Antibody substitutions against a DUF3052 domain-containing protein

Target sequence: MDEKSFVKLGIKEHSSVLVFSPPEIVVQDISNMTLPSGSKISYIPNDLFDIALIFVRNQLDVLELAAASVAALKRGGNLWFAFPAKGSRLETDLSESVGWATLVDSGWSKKEYFDLNNGWTAIKFTEPRI

Starting antibody Fv: VH: QVQLQESGPGLVKPSETLSLTCTVSGFSISGYYWHWVRQAPGKGLEWLGVISGKGYTAYNTPFTSRLTISVDTSKNQFSLKLSSVTAADTAVYYCARLGNRLDDHWGQGTLVTVSS VL: EIVLTQSPDFQSVTPKEKVTITCRASQSVNSNLHWYQQKPDQSPKLLIKHASTLQSGIPSRFSGSGSGTDFTLTINSLEAEDAATYYCQQFFSYPETFGQGTKLEIK

Predicted structure:
Amino acid sequence: MDEKSFVKLGIKEHSSVLVFSPPEIVVQDISNMTLPSGSKISYIPNDLFDIALIFVRNQLDVLELAAASVAALKRGGNLWFAFPAKGSRLETDLSESVGWATLVDSGWSKKEYFDLNNGWTAIKFTEPRI
Amino acid sequence: QVQLQESGPGLVKPSETLSLTCTVSGFSISGYYWHWVRQAPGKGLEWLGVISGKGYTAYNTPFTSRLTISVDTSKNQFSLKLSSVTAADTAVYYCARLGNRLDDHWGQGTLVTVSS
Amino acid sequence: EIVLTQSPDFQSVTPKEKVTITCRASQSVNSNLHWYQQKPDQSPKLLIKHASTLQSGIPSRFSGSGSGTDFTLTINSLEAEDAATYYCQQFFSYPETFGQGTKLEIK
């Protein structure tokens, strides 16, 4: 996971970023990055964030973490979930199309996804328009 | 301007439940994270727990069986209940909005004494 | 749980001197550490955010440094009003924790 991934996630100057439930290697990667000026990373939902990247390993994690993750996001913020990529060593019952009913039933729409190049795929959700 | 004010009984008997309310003004409670922190006389600060405006909670480990934090969005308040208190729970109790990026806002604190 | 250990517990200092307070975390908290000042009968006051960012309205004689496990609060030229207890706080993981505090007194 590198700085290019951060640009795709929408991280820019003065962004507040939640990275929730990450594998340890992701924490290490982030601590070695040069972040945009004034941006701040939290690994717990302790504020409202411009970007949230939530690591989920299975559908149970989505059920357990979705509500806290949504509650931690500013209006108009970028909501991303990272799940084990195809060919990952991690077994999962998640895919781009499967396992997201909790979010979809709450009115969130899947928008796009990309590979984080570390065994994880990031999928973006868009808040419902009022 | 955000202001936080603790309220509740200053004296609680052992084995009973300590109950405090924090009233928030100048800001909607539903948008942020609201903390309880205490300080025993002459001692350091102790984080008790947090609640989001949507009801997500996290508690400090020693308190998971005795502590309940709740939010009432219609009254713009959040509350603490600590059951089965002892003299060790005597402290100044602070409510606070603590943030990763935001300015902190603390109440003035309220002393709660646990005594017969 | 992440334990924060401050050093020293207490220090008596002469005005105008440089003061250094340290905070050591039992495991890495990256830069997710705040410094607070607390005067008697007052609520804690945020001094330094994210290890090194000076809070608005705090005098420039205060500074913070460090990342990972080792953090330092520095007061470059101590003033009488700086007599207080100082706490570090981590917000890297729940439960959030505070250091035990460092009390500064004026000689």

The site centres on the target's Lys40–Ser42 strand and Tyr43–Leu48 loop, with helical residues such as Val27, Ala68 and Ala71 alongside. Numbering runs sequentially along each chain, and antibody residues are marked heavy-chain or light-chain. All structures and binding outcomes here are computed predictions, not measurements.

Trial 1. Q: Could light-chain p.Glu96Ser boost predicted binding? A: No, binding likely stays level. In CDR-L3, glutamate rests against target Ile44, whereas serine makes no lasting contact. That packing seems to contribute little, though glutamate is retained.

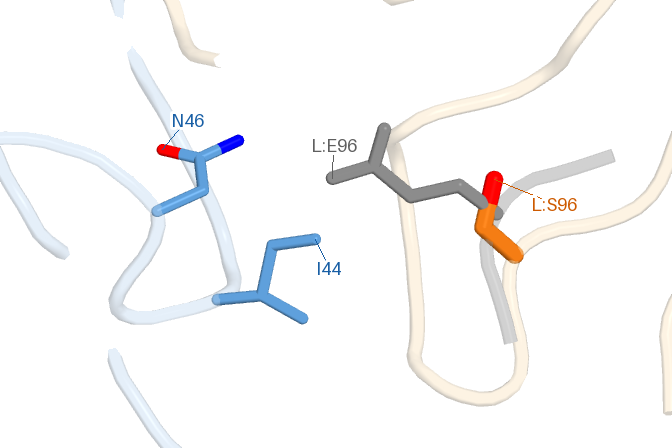
Light-chain p.Glu96Ser with target Ile44 and Asn46, showing the old side chain in gray, the new in orange and target residues in blue. These views use one predicted model apiece and draw its polar contacts as dashes; some don't hold up in repeat predictions, and the text doesn't count them.

Trial 2. Q: Can you tell me whether heavy-chain p.Asn100Ser improves modelled affinity? A: No, it is predicted to hold steady, so asparagine stays. This CDR-H3 asparagine lies against target Asp47 and hydrogen-bonds to it through its own backbone. Serine only grazes Asp47, suggesting those contacts are dispensable.

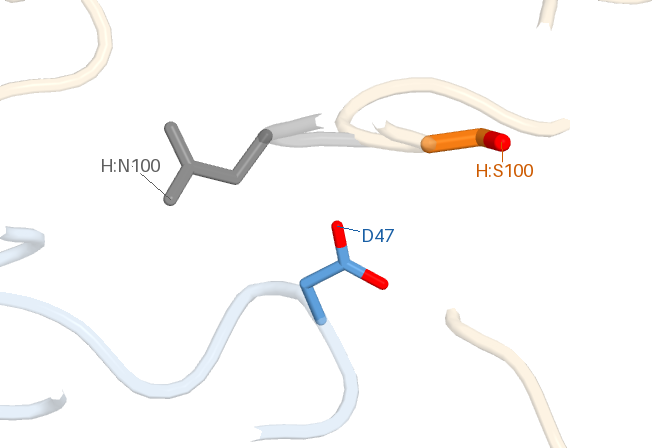
Heavy-chain p.Asn100Ser with target Asp47, the old binder overlaid on the new pose.

Trial 3. Q: Would heavy-chain p.Arg101Gly be expected to bind more weakly than the best design so far, or more strongly? A: Probably neither. The CDR-H3 arginine contacts target Ser16 and Lys40 and hydrogen-bonds with His14 and Asp47. Glycine merely brushes Asp47, and light-chain Tyr94 loses its packing against target Pro45. Removing a positive charge near target Lys74 may offset these losses. Arginine stays.

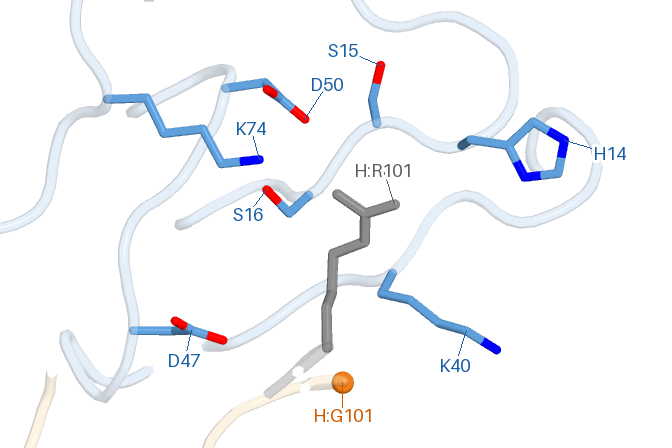
Heavy-chain p.Arg101Gly with target His14, Ser16, Lys40, Asp47 and Lys74.

Trial 4. Q: Does heavy-chain p.Tyr56Lys make a better or a worse predicted binder? A: A far worse one. The CDR-H2 tyrosine covers target Pro45 and Ala68, while the lysine variant cannot be placed reliably. This nonpolar patch plausibly suits a ring better than a flexible, charged side chain.

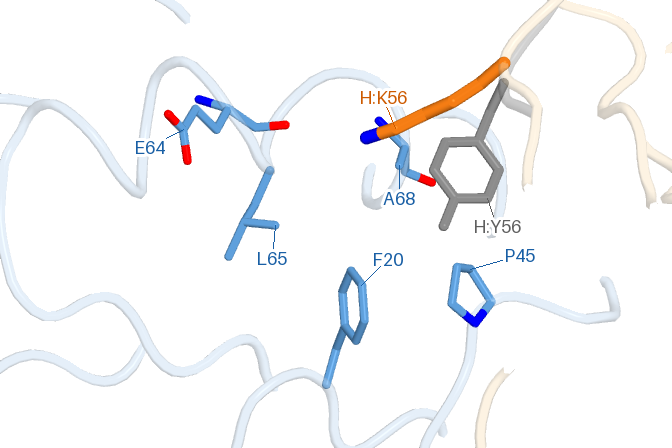
Heavy-chain p.Tyr56Lys overlaid on the earlier pose, with target Pro45, Glu64 and Ala68.

Trial 5. Q: With heavy-chain p.Ala58Phe, what happens to binding? A: Predicted binding increases, and the substitution is carried forward. Neither residue at this CDR-H2 position touches the target consistently, and heavy-chain Arg101 loses its backbone hydrogen bond to target Asp47. The contacts do not explain the gain.

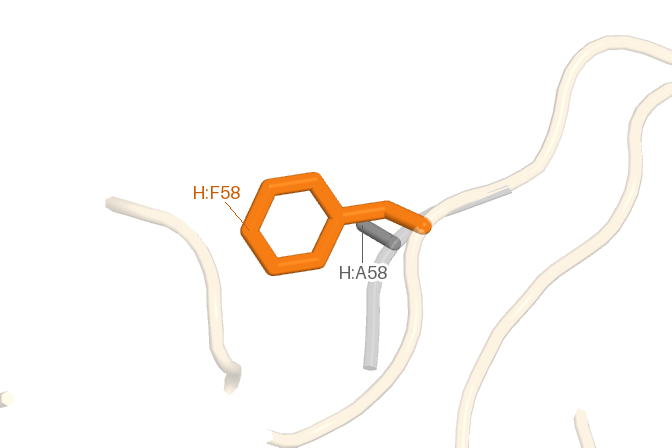
Heavy-chain p.Ala58Phe, with no target residue near enough to draw.

Trial 6. Q: Could heavy-chain p.Gly31Lys boost modelled affinity? A: No, it likely reduces binding sharply. The CDR-H1 glycine just reaches target Leu48, and the lysine variant's position is uncertain. The loop may need glycine's small size or backbone freedom.

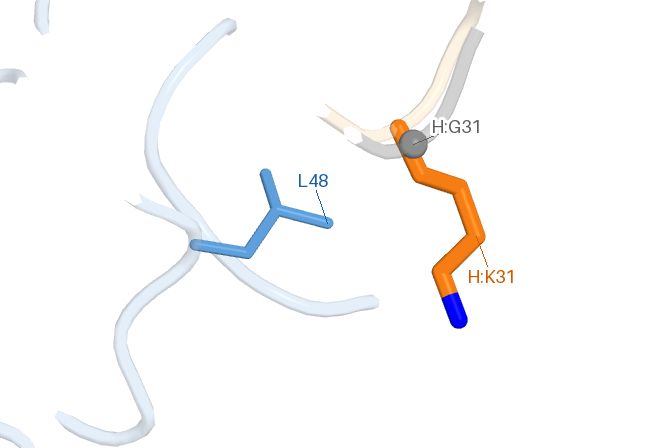
Heavy-chain p.Gly31Lys overlaid on the earlier pose, with target Leu48.

Trial 7. Q: Does light-chain p.Tyr94Val improve predicted affinity? A: No, it drops steeply. The CDR-L3 tyrosine lies against target Ile44 and Pro45 and hydrogen-bonds to the Pro45 backbone. The valine variant has no dependable fit, perhaps because it lacks both the ring's reach and its hydroxyl.

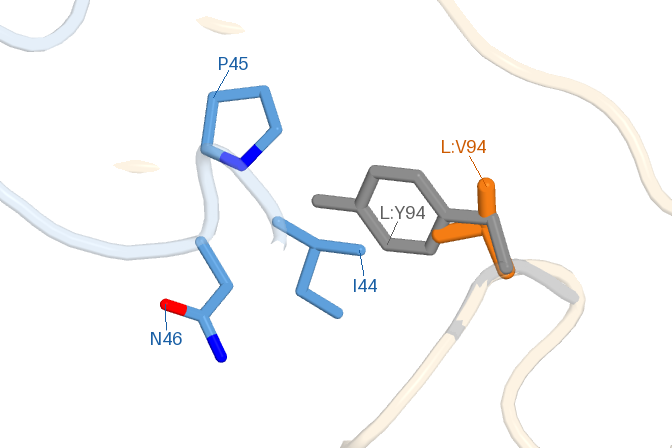
Light-chain p.Tyr94Val overlaid on the earlier pose, with target Ile44, Pro45 and Asn46.

Trial 8. Q: Would heavy-chain p.Asn100Tyr with p.Arg101Lys weaken or strengthen predicted binding? A: Weaken it greatly, most likely. In CDR-H3, tyrosine replaces asparagine's glancing contacts with packing and hydrogen bonds along target Lys40–Ser42 and at Asp47. Lysine keeps contact with target Ser16 but loses the Asp47 salt bridge that arginine makes in the best design so far. That loss may matter, but neither substitution can be blamed alone.

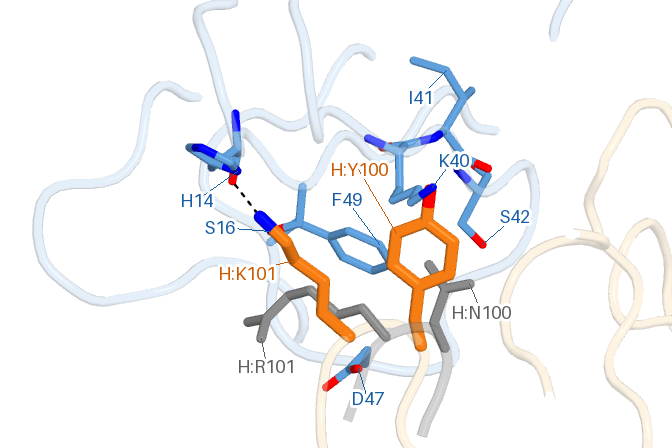
Heavy-chain p.Asn100Tyr and p.Arg101Lys with target Ser16, Lys40, Ile41, Ser42 and Asp47.

Trial 9. Q: Could you assess whether light-chain p.Thr53Tyr gives a better or a worse binder? A: A much worse one is predicted. The CDR-L2 threonine skims target Lys40, and the tyrosine variant has no trustworthy placement. A bulky ring may be hard to accommodate at this edge.

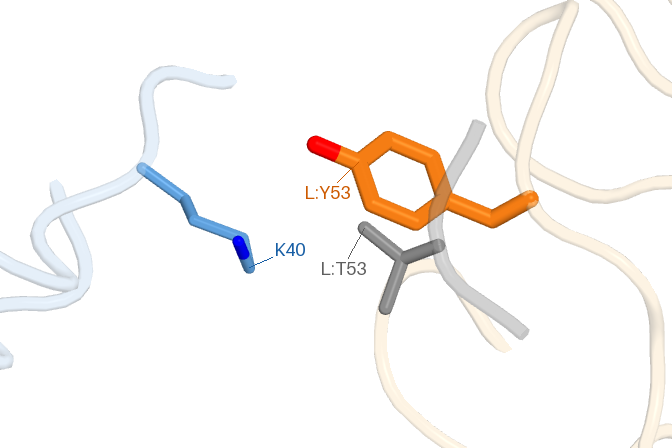
Light-chain p.Thr53Tyr with target Lys40.

Trial 10. Q: If light-chain p.Tyr94Ser is introduced, what happens to binding? A: Computed binding decreases greatly. Tyrosine's hold on target Ile44 and Pro45 gives way to an uncertain arrangement. Since polar serine and nonpolar valine both fare badly, the long aromatic side chain probably matters.

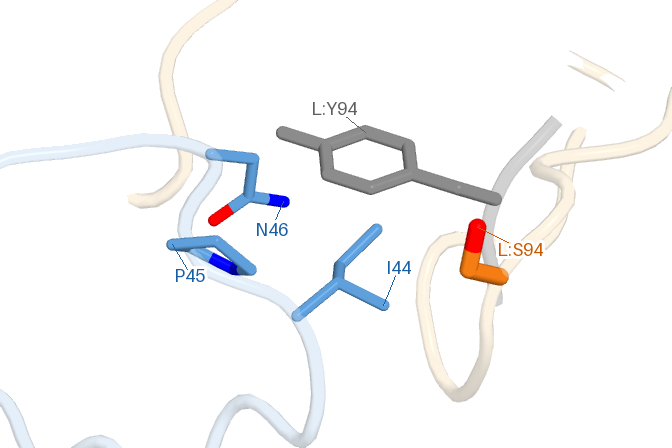
Light-chain p.Tyr94Ser with target Ile44, Pro45 and Asn46.

Trial 11. Q: Could light-chain p.Asn32His boost predicted binding? A: Yes, it likely boosts it greatly, and histidine is carried forward. In the best design so far, this CDR-L1 asparagine only brushes target Ile41–Tyr43. Histidine hydrogen-bonds to the Ile41 backbone and leans against Tyr43. Its polar ring seems suited to doing both jobs at once.

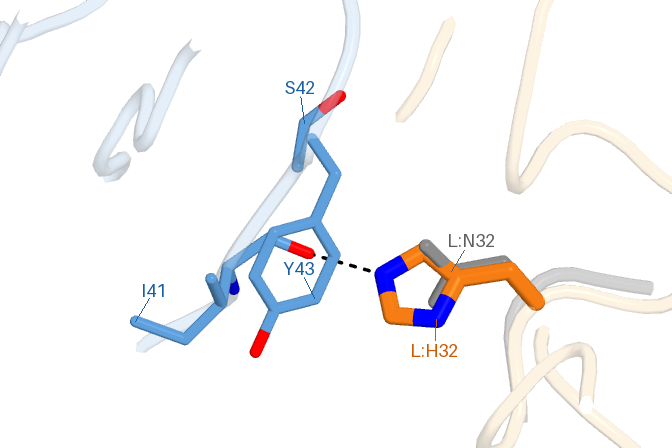
Light-chain p.Asn32His with target Ile41, Ser42 and Tyr43.

Trial 12. Q: Can you tell me whether heavy-chain p.Tyr33Glu improves modelled affinity? A: No, a large drop is predicted. The CDR-H1 tyrosine spans target Pro45, Asn46 and Asp47, while the glutamate variant cannot be positioned with confidence. Glutamate gives up the ring and may repel Asp47.

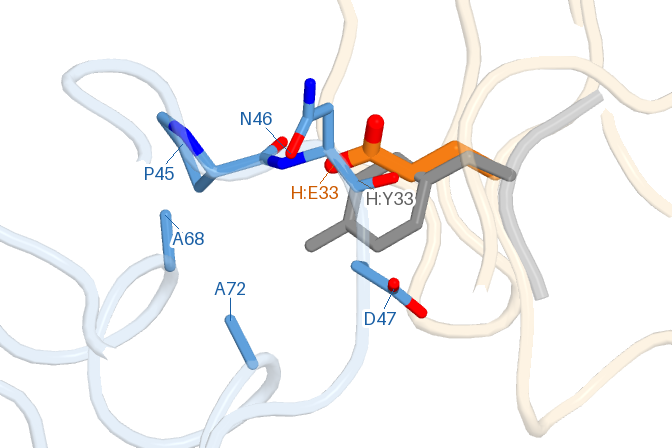
Heavy-chain p.Tyr33Glu overlaid on the earlier pose, with target Pro45, Asn46 and Asp47.

Trial 13. Q: Would heavy-chain p.Asn100Lys be expected to bind more weakly or more strongly? A: Far more weakly, most likely. Asparagine lightly touches target Ile41, Ser42, Asn46, Asp47 and Phe49, whereas lysine settles against Asn46 without pairing with Asp47. Serine was tolerated earlier, so length or charge may be the problem.

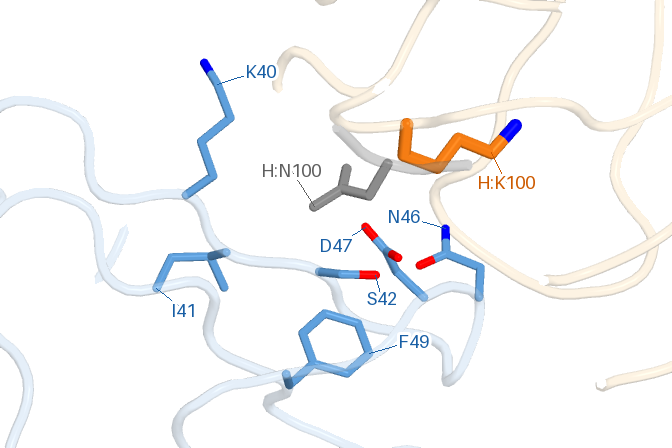
Heavy-chain p.Asn100Lys with target Ile41, Ser42, Asn46, Asp47 and Phe49.

Trial 14. Q: Do heavy-chain p.Lys54Leu and light-chain p.Phe91Met together make a better or a worse predicted binder? A: A worse one. In CDR-H2, leucine meets target Ala71 as lysine does. In CDR-L3, methionine grazes target Ile44 and Asn46 as phenylalanine does. These unchanged contacts neither explain the decline nor single out a substitution.

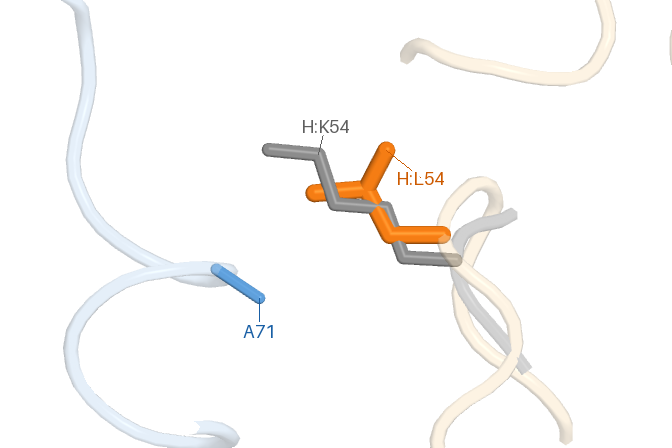
Heavy-chain p.Lys54Leu with target Ala71.

Trial 15. Q: With light-chain p.Phe92Leu and p.Tyr94Ile, what happens to binding? A: Predicted binding decreases sharply. The CDR-L3 phenylalanine covers target Val27 and Tyr43, and the tyrosine covers Ile44 and Pro45. Without these rings, no reliable arrangement emerges. Earlier trials suggest that losing the tyrosine could suffice, leaving leucine's effect unknown.

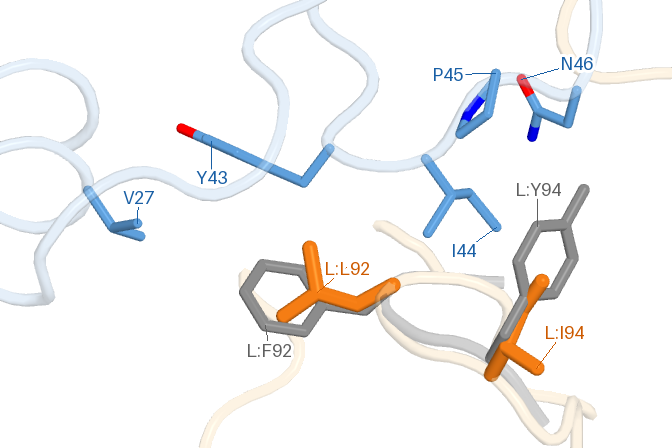
Light-chain p.Phe92Leu and p.Tyr94Ile overlaid on the earlier pose, with target Val27, Tyr43, Ile44 and Pro45.

Trial 16. Q: Could light-chain p.Asn30Pro with p.Ser93Thr boost modelled affinity? A: Yes, it likely does, and both are kept. In CDR-L1, proline trades asparagine's hydrogen bond to target Ser31 for packing against Val27. In CDR-L3, threonine skims target Ile44 just as serine does. Nonpolar contact or a stiffer loop may help, but the credit belongs to the pair.

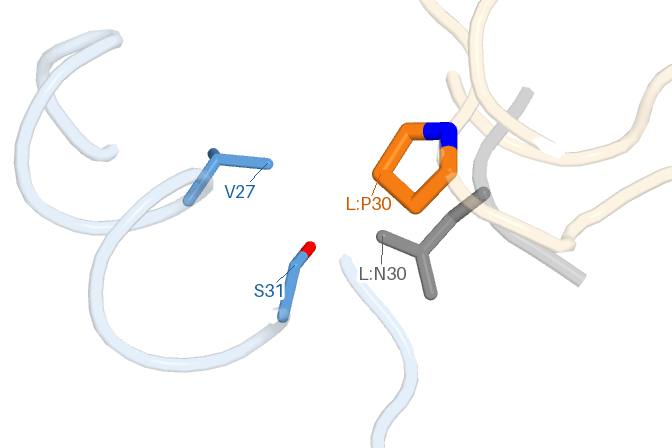
Light-chain p.Asn30Pro with target Val27 and Ser31.

The best design overall carries heavy-chain p.Ala58Phe and light-chain p.Asn30Pro, p.Asn32His and p.Ser93Thr. Its interface is confidently modelled, and it is predicted to bind far better than the start.

Final sequence: VH: QVQLQESGPGLVKPSETLSLTCTVSGFSISGYYWHWVRQAPGKGLEWLGVISGKGYTFYNTPFTSRLTISVDTSKNQFSLKLSSVTAADTAVYYCARLGNRLDDHWGQGTLVTVSS VL: EIVLTQSPDFQSVTPKEKVTITCRASQSVPSHLHWYQQKPDQSPKLLIKHASTLQSGIPSRFSGSGSGTDFTLTINSLEAEDAATYYCQQFFTYPETFGQGTKLEIK

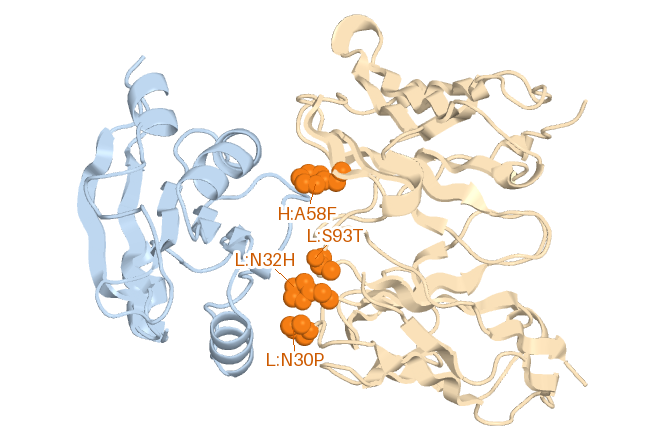
The final complex, with the target pale blue, the binder pale orange and side chains that differ from the start as orange spheres.

The predictions favor aromatic side chains around target Pro45 and the neighbouring helix: heavy-chain Tyr33 and Tyr56, light-chain Tyr94, and heavy-chain Phe58, which reaches Pro45 in the final model. They also favor light-chain His32, a polar ring that bonds to the target Ile41 backbone while touching Tyr43. Light-chain Pro30 and Phe92 cover target Val27, with the proline favored in combination with light-chain Thr93. Heavy-chain Arg101 pairs with target Asp47, although it and light-chain Glu96 appear replaceable in the starting design.

The predictions disfavor exchanging those tyrosines for the charged or smaller residues tried, and placing large side chains at heavy-chain Gly31 and Asn100 or light-chain Thr53. At those lightly touching positions, compact residues are the safer predicted choice.